Biochemist: The target is a YbjN domain-containing protein from Methanocorpusculum sp., with this sequence: MTETDMERIITTIRRYFDRKLKYEHRFDEKNQVIYFSVNPPICELHFTGTMLTVTGEIIPAMGADEKNIREAALYLAHLNNYLKYGNLTINGEGCVAIVVHQNCRGMQDIPEEIIEDICQFMQATFFQFSGSIHDIILGFSDASAEIAQLKERENGQQE

The starting minibinder is: MSEVEEDLERFGKLMRRAAEKGSPLDLIYYTAIFMVRFLRRIAKENGEDEEVLEMVDELEELVEEAYQKEKFKEKVSKADDEDEDEED

A model of the two together, with the target as the first chain:
Amino acid sequence: MTETDMERIITTIRRYFDRKLKYEHRFDEKNQVIYFSVNPPICELHFTGTMLTVTGEIIPAMGADEKNIREAALYLAHLNNYLKYGNLTINGEGCVAIVVHQNCRGMQDIPEEIIEDICQFMQATFFQFSGSIHDIILGFSDASAEIAQLKERENGQQE
Amino acid sequence: MSEVEEDLERFGKLMRRAAEKGSPLDLIYYTAIFMVRFLRRIAKENGEDEEVLEMVDELEELVEEAYQKEKFKEKVSKADDEDEDEED
């Protein structure tokens, strides 16, 4: 994959965002980062080598209690067993994010369907889990309680 | 200590930490979200009907939409301000 291929992929992504997103995206050409929003979440997109990394924010850095960060980490580890596309992450500051890594090695351009799938995954994951993640980070719940709720939902959906 | 008093104590700690981390927008957001999640818990514990819980959910949606809009503006503005000449 060449730098010209990466530029073409970025152009295709920006054109898709111009057509589909409610808010204008911003391309930081110096750092080669696209900032965009799928309302929610707010996302960043950039290349690391040939890997396209997209990150959607659930919890910003805010000084959450370490006990609650550990509980959220337990919950996210459980949730990652359910995700077939991307991952949930948490750092030592309590920042929680949705991360997708798209391997673009050998691509000359990117199909718009891949961009659409990433955006839908960001929205769906935020919608599905943001409330529980906020409750844990703020201390209104814990990993055990939220995992139990997931299992109840799972059983009900099989009906 | 009552569950309400424990919640209020956690709120105070969160607000102090958010103030130290320094984003006024994040502070406003977490104040609002804490209160929404607190109201939801109280409404559920008191057995409030679906109409009250729906009102709390609508409030949460408004808070989230406002935060997403303003945070995106802040993020874009911060990217512009990371030019090296501003610090010099």
């Amino acid at each position: 994959m060449t730098e010209t291929d990466m530029e073409r992929i970025i152009t295709t992504i920006r054109r898709y965002f111009d057509r589909k997103l409610k808010y204008e995206h911003r391309f930081d050409e110096k750092n080669q980062v696209i900032y965009f929003s799928v309302n929610p979440p707010i996302c960043e997109l950039h290349f690391t080598g040939t890997m396209l990394t997209v990150t959607g924010e659930i919890i910003p850095a805010m000084g959450a209690d370490e006990k609650n960060i550990r509980e959220a980490a337990l919950y996210l580890a459980h949730l990652n067993n359910y995700l077939k596309y991307g991952n949930l992450t948490i750092n030592g500051e309590g920042c929680v994010a949705i991360v997708v890594h798209q391997n673009c090695r050998g691509m000359q351009d990117i199909p718009e369907e891949i961009i659409e799938d990433i955006c839908q995954f960001m929205q769906a994951t935020f919608f599905q889990f943001s409330g529980s993640i906020h409750d844990i980070i703020l201390g209104f719940s814990d990993a055990s309680a939220e995992i139990a709720q997931l299992k109840e939902r799972e059983n009900g959906q099989q009906e | 200590m009552s569950e309400v008093e424990e919640d209020l104590e956690r709120f105070g700690k969160l607000m102090r930490r958010a103030a130290e981390k320094g984003s006024p927008l994040d502070l406003i957001y977490y104040t609002a979200i804490f209160m929404v999640r607190f109201l939801r818990r109280i409404a559920k514990e008191n057995g409030e009907d679906e109409e009250v819980l729906e009102m709390v959910d609508e409030l949460e949606e408004l808070v989230e939409e406002a935060y997403q809009k303003e945070k995106f503006k802040e993020k874009v503005s911060k990217a512009d301000d990371e030019d090296e000449d501003e610090e010099d």

Structural biologist: All structures and effects of sequence changes discussed here are computed predictions, not measurements.

Biochemist: The first round changes the binder's Tyr30 to Leu. The tyrosine, in helix 2, rests against the target's Pro60 and Met62. Better binder, worse binder, or equivalent?

Structural biologist: A better binder, by prediction, so this becomes the parent sequence. Leucine keeps those neighbors and adds the target's Ile59. A compact aliphatic side chain probably fits this hydrophobic patch more easily than a large ring with a hydroxyl.

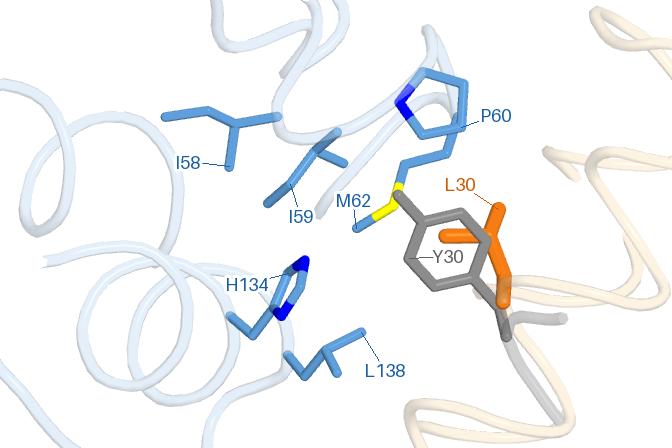
Tyr30 to Leu near the target's Ile59, Pro60 and Met62, with the old side chain gray, the new one orange and target residues blue. The close-ups each come from a single predicted structure, whose polar contacts are dashed; only those that persist from model to model count as bonds in the text.

Biochemist: The binder's Lys13, in helix 1, has no lasting contact with the target. Would Lys13 to Gly tighten or loosen the grip?

Structural biologist: Neither, the prediction suggests, and the parent stays. Glycine makes no contact either. It tends to destabilize helices, but no cost is apparent here.

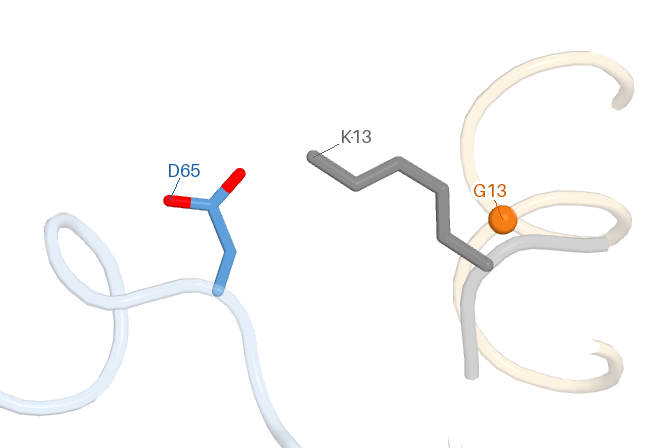
Lys13 to Gly, shown with the target's Asp65.

Biochemist: The binder's Phe38, in helix 2, leans on the target's Phe140. Can you tell me whether Phe38 to Leu improves or worsens binding?

Structural biologist: It improves predicted binding and is carried forward. Leucine still meets Phe140, so a ring seems unnecessary. The contacts don't explain the gain, since some are lost elsewhere, including the hydrogen bond from binder Tyr29 to target His134.

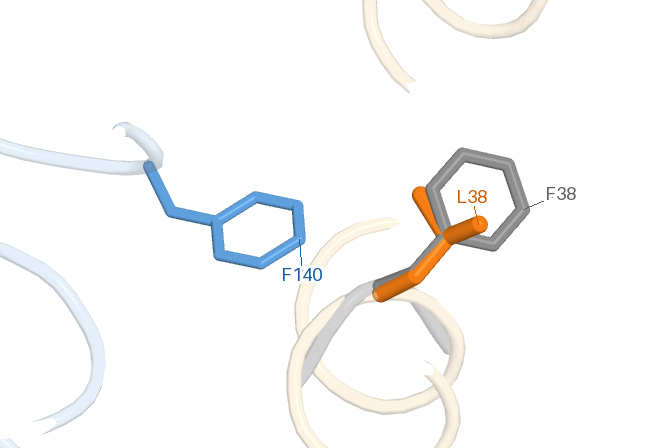
Phe38 to Leu beside the target's Phe140.

Biochemist: The binder's Leu38 and Arg41, a helical turn apart, both touch the target's Phe140. Weaker or stronger: the binder with Leu38 to Ala and Arg41 to Ala?

Structural biologist: Weaker, as modelled, so we keep the parent. Ala38 still touches Phe140, but Ala41 falls short. Shortening both side chains probably leaves that ring less covered, though their shares of the loss can't be separated.

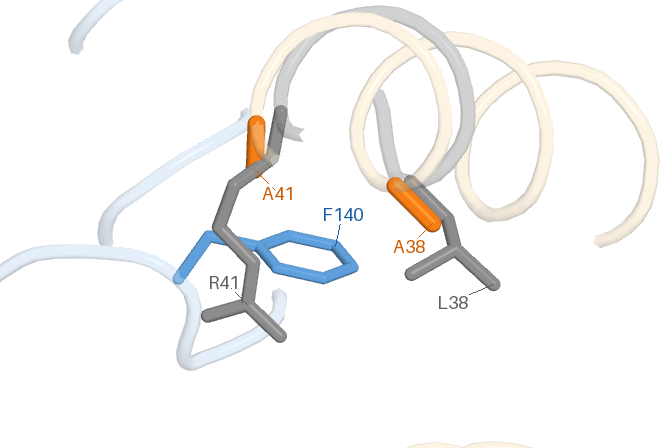
Leu38 to Ala and Arg41 to Ala around the target's Phe140.

Biochemist: In helix 3, the binder's Glu65 forms a salt bridge with the target's Lys22. Binder Lys75 forms one with target Glu44 while lying along Tyr35 and Ile42. Do Glu65 to Asp and Lys75 to Phe leave binding better or worse than the parent's?

Structural biologist: Worse, in the prediction, and both are dropped. Asp65 hydrogen-bonds to the target's Tyr23 instead, and Phe75 retains only Tyr35. Losing the salt bridges is a plausible cause. Lysine offers both a hydrocarbon stem and a charged tip, and phenylalanine can't replace the tip.

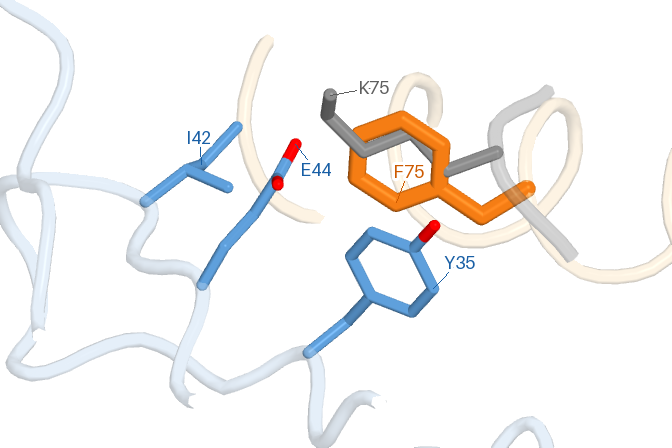
Lys75 to Phe with the target's Tyr35, Ile42 and Glu44.

Biochemist: The binder's Asp7, in helix 1, grazes the target's Phe140, and its Asp26, in helix 2, touches the target's Pro60. Does a variant with Asp7 to Glu and Asp26 to Lys bind less or more avidly?

Structural biologist: Less avidly, we'd predict, so the parent stands. Both new residues keep the same neighbors. Elsewhere, binder Arg41 leaves Phe140 and binder Gln68 loses its hydrogen bond to the backbone of target Ile42. The pose may shift, but neither substitution can be singled out.

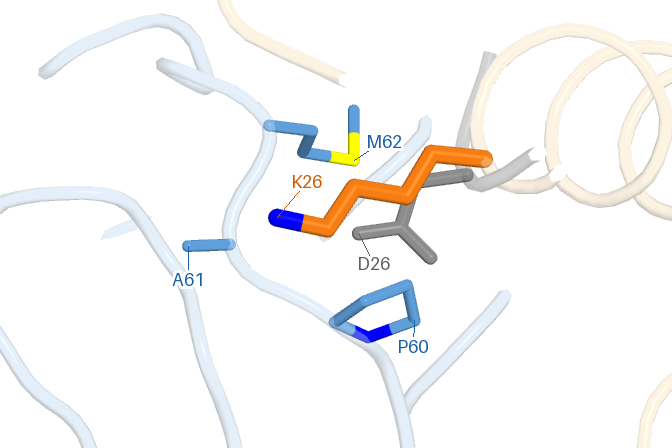
Asp26 to Lys near the target's Pro60, Ala61 and Met62.

Biochemist: The binder's Arg10, in helix 1, hydrogen-bonds to the backbone of target Leu138 and touches Gly139. Its Gln68, in helix 3, nestles against the target's Pro40, Pro41 and Ile42, hydrogen-bonding to Ser37 and the Ile42 backbone. Evaluate Arg10 to Tyr with Gln68 to Glu: better, worse or equivalent?

Structural biologist: Far worse in predicted binding, and neither is kept. Tyr10 trades the arginine's hydrogen bond for others, to the target's Asn68 and the backbones of Asp65 and Ile137. Glu68 keeps glutamine's contacts but puts a charge in a largely nonpolar niche, and it normally can't donate a hydrogen bond. Either change could be costly.

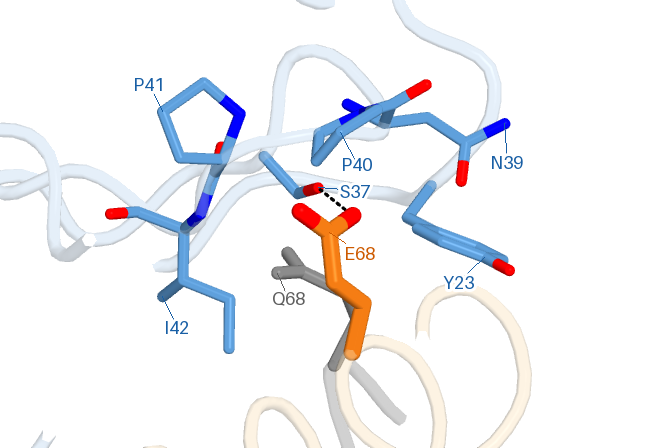
Gln68 to Glu among the target's Ser37, Pro40, Pro41 and Ile42.

Biochemist: Back to the binder's Asp7, at the edge of the target's Phe140. Would Asp7 to Lys alone tighten or loosen the grip?

Structural biologist: It's expected to loosen it, so aspartate stays. Lysine reaches Phe140 and hydrogen-bonds to the backbone of target Gly139, but binder Arg10 loses its hold on Leu138 and Gly139. The lysine may crowd or repel the arginine, making the new contact a poor trade.

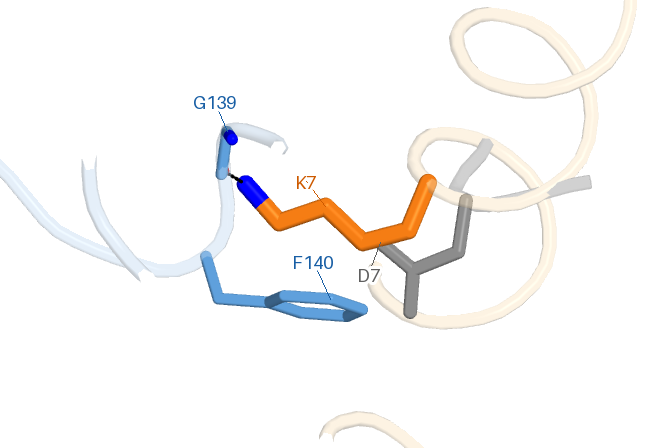
Asp7 to Lys beside the target's Gly139 and Phe140.

Biochemist: The binder's Val76, in helix 3, touches the target's Arg26. Does Val76 to Ala improve or worsen binding?

Structural biologist: Neither; it looks neutral in the prediction, and the parent is unchanged. Alanine still reaches Arg26, suggesting that valine's extra bulk contributes little.

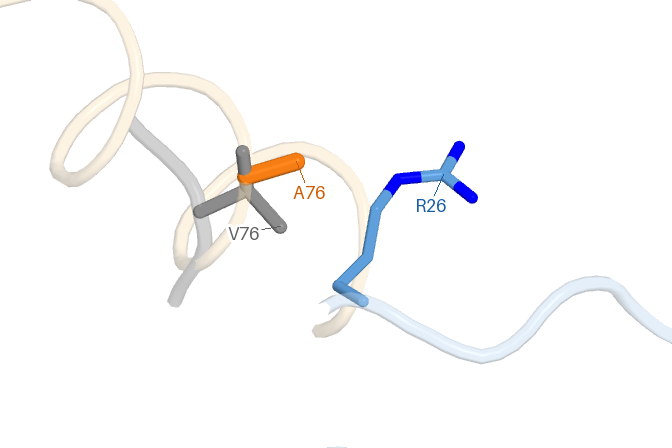
Val76 to Ala next to the target's Arg26.

Biochemist: The binder's Leu14, in helix 1, only skims the target's Met62, Gly63, Ala64 and Leu138. Its Gly22, in a loop, makes no regular contact. Weaker or stronger with Leu14 to Met and Gly22 to Leu?

Structural biologist: Predicted to be stronger, and both join the parent sequence. Met14 settles against Gly63, Ala64 and Leu138, while Leu22 brushes Met62. Binder Phe11 also gains Leu138, and binder Arg17 forms a salt bridge with target Asp65. Methionine's longer, flexible chain may fill this shallow site better, but the credit belongs to the pair.

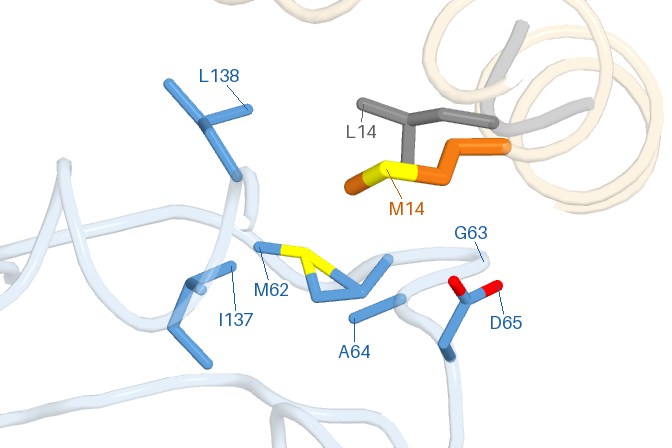
Leu14 to Met with the target's Met62, Gly63, Ala64 and Leu138.

Biochemist: The binder's Arg10 still holds the backbone of target Leu138, and its Gln68 sits by the target's Ser37 and Ile42. Tell me whether Arg10 to Lys with Gln68 to Glu binds better or worse than the parent.

Structural biologist: Much worse, as computed, so both are discarded. Lys10 keeps the charge but loses hold of the target, while Glu68 again preserves glutamine's contacts. Glu68 is common to both large drops, which makes its charge suspect, but each variant also lacks Arg10, so the cause remains open.

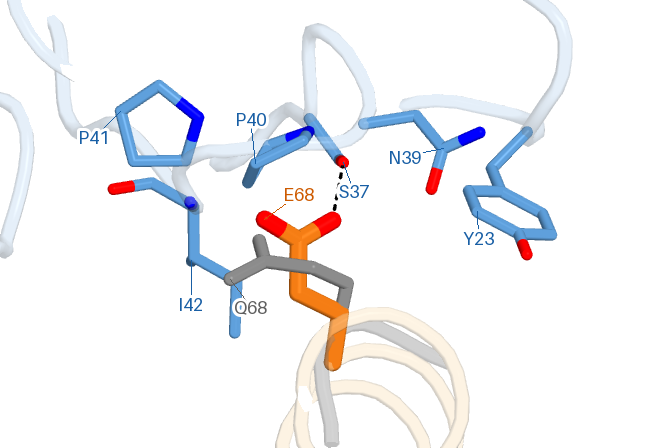
Gln68 to Glu with the target's Ser37, Asn39, Pro40, Pro41 and Ile42.

Biochemist: The binder's Met35, in helix 2, doesn't engage the target. Does the Met35 to Leu variant bind less or more avidly?

Structural biologist: About equally avidly, by prediction, and we retain methionine. Leucine also stays clear of the target, so this conservative swap probably goes unfelt at the interface.

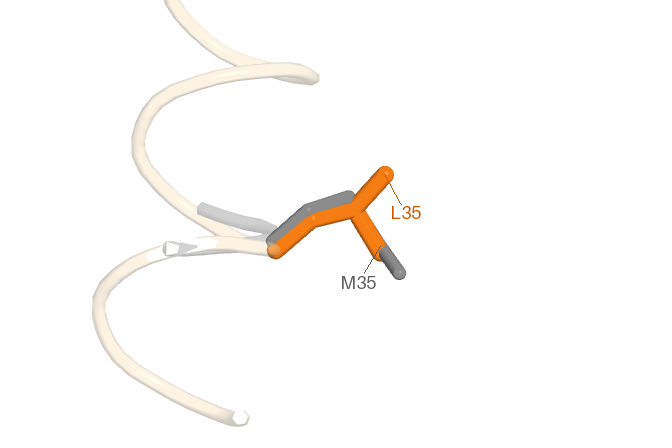
Met35 to Leu, with no target residue close enough to be drawn.

Biochemist: The binder's Asp7 now rests on the target's Phe140. Its Arg37, in helix 2, lies along the target's Gly131, His134 and Phe140 and forms a salt bridge with Asp135. Asp7 to Lys with Arg37 to Ala: better binder, worse or equivalent?

Structural biologist: A worse binder, according to the prediction, so the parent remains. Ala37 keeps only Phe140, and the salt bridge is gone. Lys7 again bonds to target Gly139 while binder Arg10 lets go of Leu138. Losing Arg37 plausibly hurts, but Lys7 is already unfavorable alone, so that isn't established.

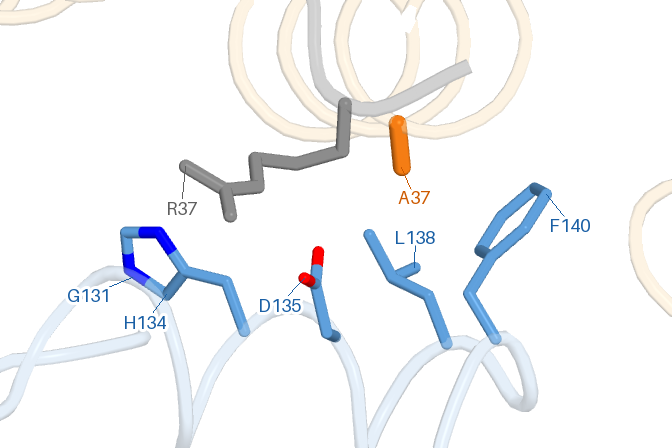
Arg37 to Ala with the target's Gly131, His134, Asp135 and Phe140.

Biochemist: With binder Asp7 against target Phe140, and binder Leu30 against target Ile59 and Pro60, would Asp7 to Ser and Leu30 to Glu tighten or loosen the grip?

Structural biologist: Loosen it, the modelling suggests, and neither is adopted. Ser7 hardly reaches Phe140. Glu30 touches the target's Pro60 and Met62 and hydrogen-bonds to His134, but gives up Ile59. One hydrogen bond may not repay placing a charge on a hydrophobic patch, though the serine could also contribute.

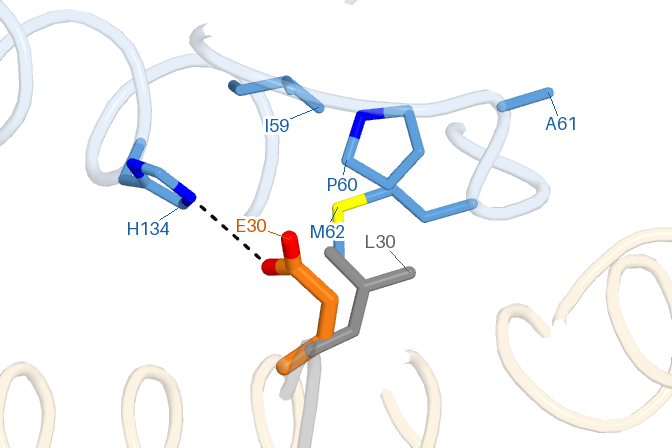
Leu30 to Glu near the target's Ile59, Pro60, Met62 and His134.

Biochemist: The binder's Ala18, in helix 1, grazes the target's Met62 and Gly63, and its Ala79, in helix 3, grazes the target's Asp28. Do Ala18 to Val and Ala79 to Tyr improve or worsen binding?

Structural biologist: Neither; predicted binding is about level, so the parent stays. Val18 remains peripheral, while Tyr79 hydrogen-bonds to Asp28 and touches target Tyr35. Losses elsewhere, such as binder Phe11 leaving target Leu138, may offset those gains.

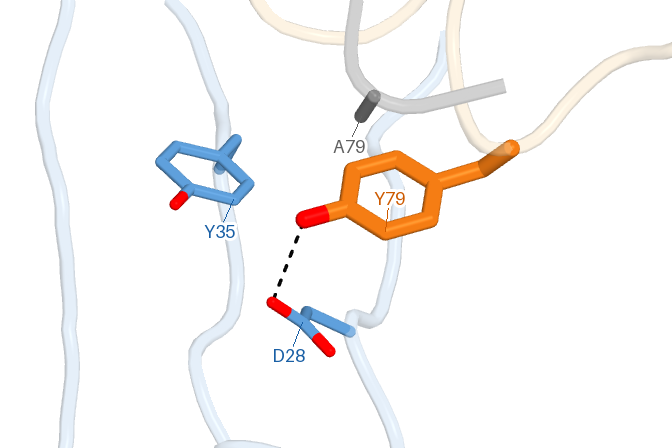
Ala79 to Tyr by the target's Asp28 and Tyr35, with the old binder laid onto the new pose.

Biochemist: Which design comes out best overall?

Structural biologist: The one carrying Tyr30 to Leu, Phe38 to Leu, Leu14 to Met and Gly22 to Leu. It is predicted to bind far better than the start, with a confidently modelled interface. Its sequence is: MSEVEEDLERFGKMMRRAAEKLSPLDLIYLTAIFMVRLLRRIAKENGEDEEVLEMVDELEELVEEAYQKEKFKEKVSKADDEDEDEED

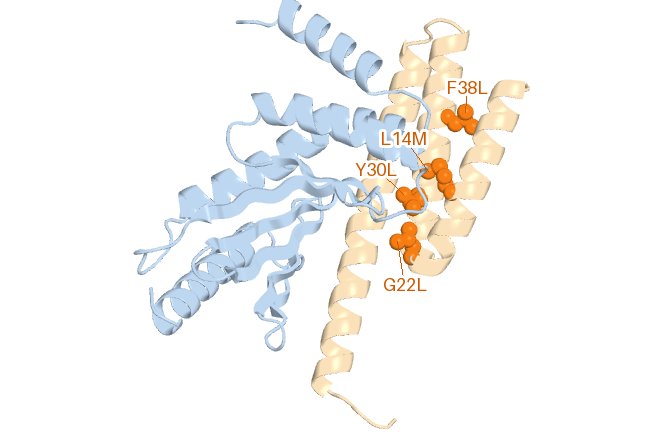
The whole final complex, with the target pale blue, the binder pale orange and side chains that differ from the start as orange spheres.

Biochemist: So what does this target want from a binder?

Structural biologist: The predictions favor aliphatic side chains on its hydrophobic patches: leucine at binder position 30 against the target's Ile59 and Pro60, and leucine at 38 against Phe140, which binder Phe34 and Arg41 also cover. Methionine at 14, against the target's Gly63, Ala64 and Leu138, is favored together with leucine at 22.

They also favor keeping the polar anchors, although these only ever change in pairs with other positions. Binder Arg10 holds the backbone of target Leu138, binder Arg37 pairs with target Asp135, and binder Lys75 with target Glu44. The binder's neutral Gln68 bonds to the target's Ser37 and Ile42. Nearby, binder Phe72 spreads across the target's Tyr35, Phe36 and Ile42, though no round tests it.

Binder positions 13, 35 and 76 tolerate the substitutions tried, and enlarging 18 and 79 together brings no predicted gain. The predictions argue against lysine at 7 and, less directly, against glutamate at 30 or 68, replacing Arg10, or cutting the side chains around the target's Phe140 down to alanine.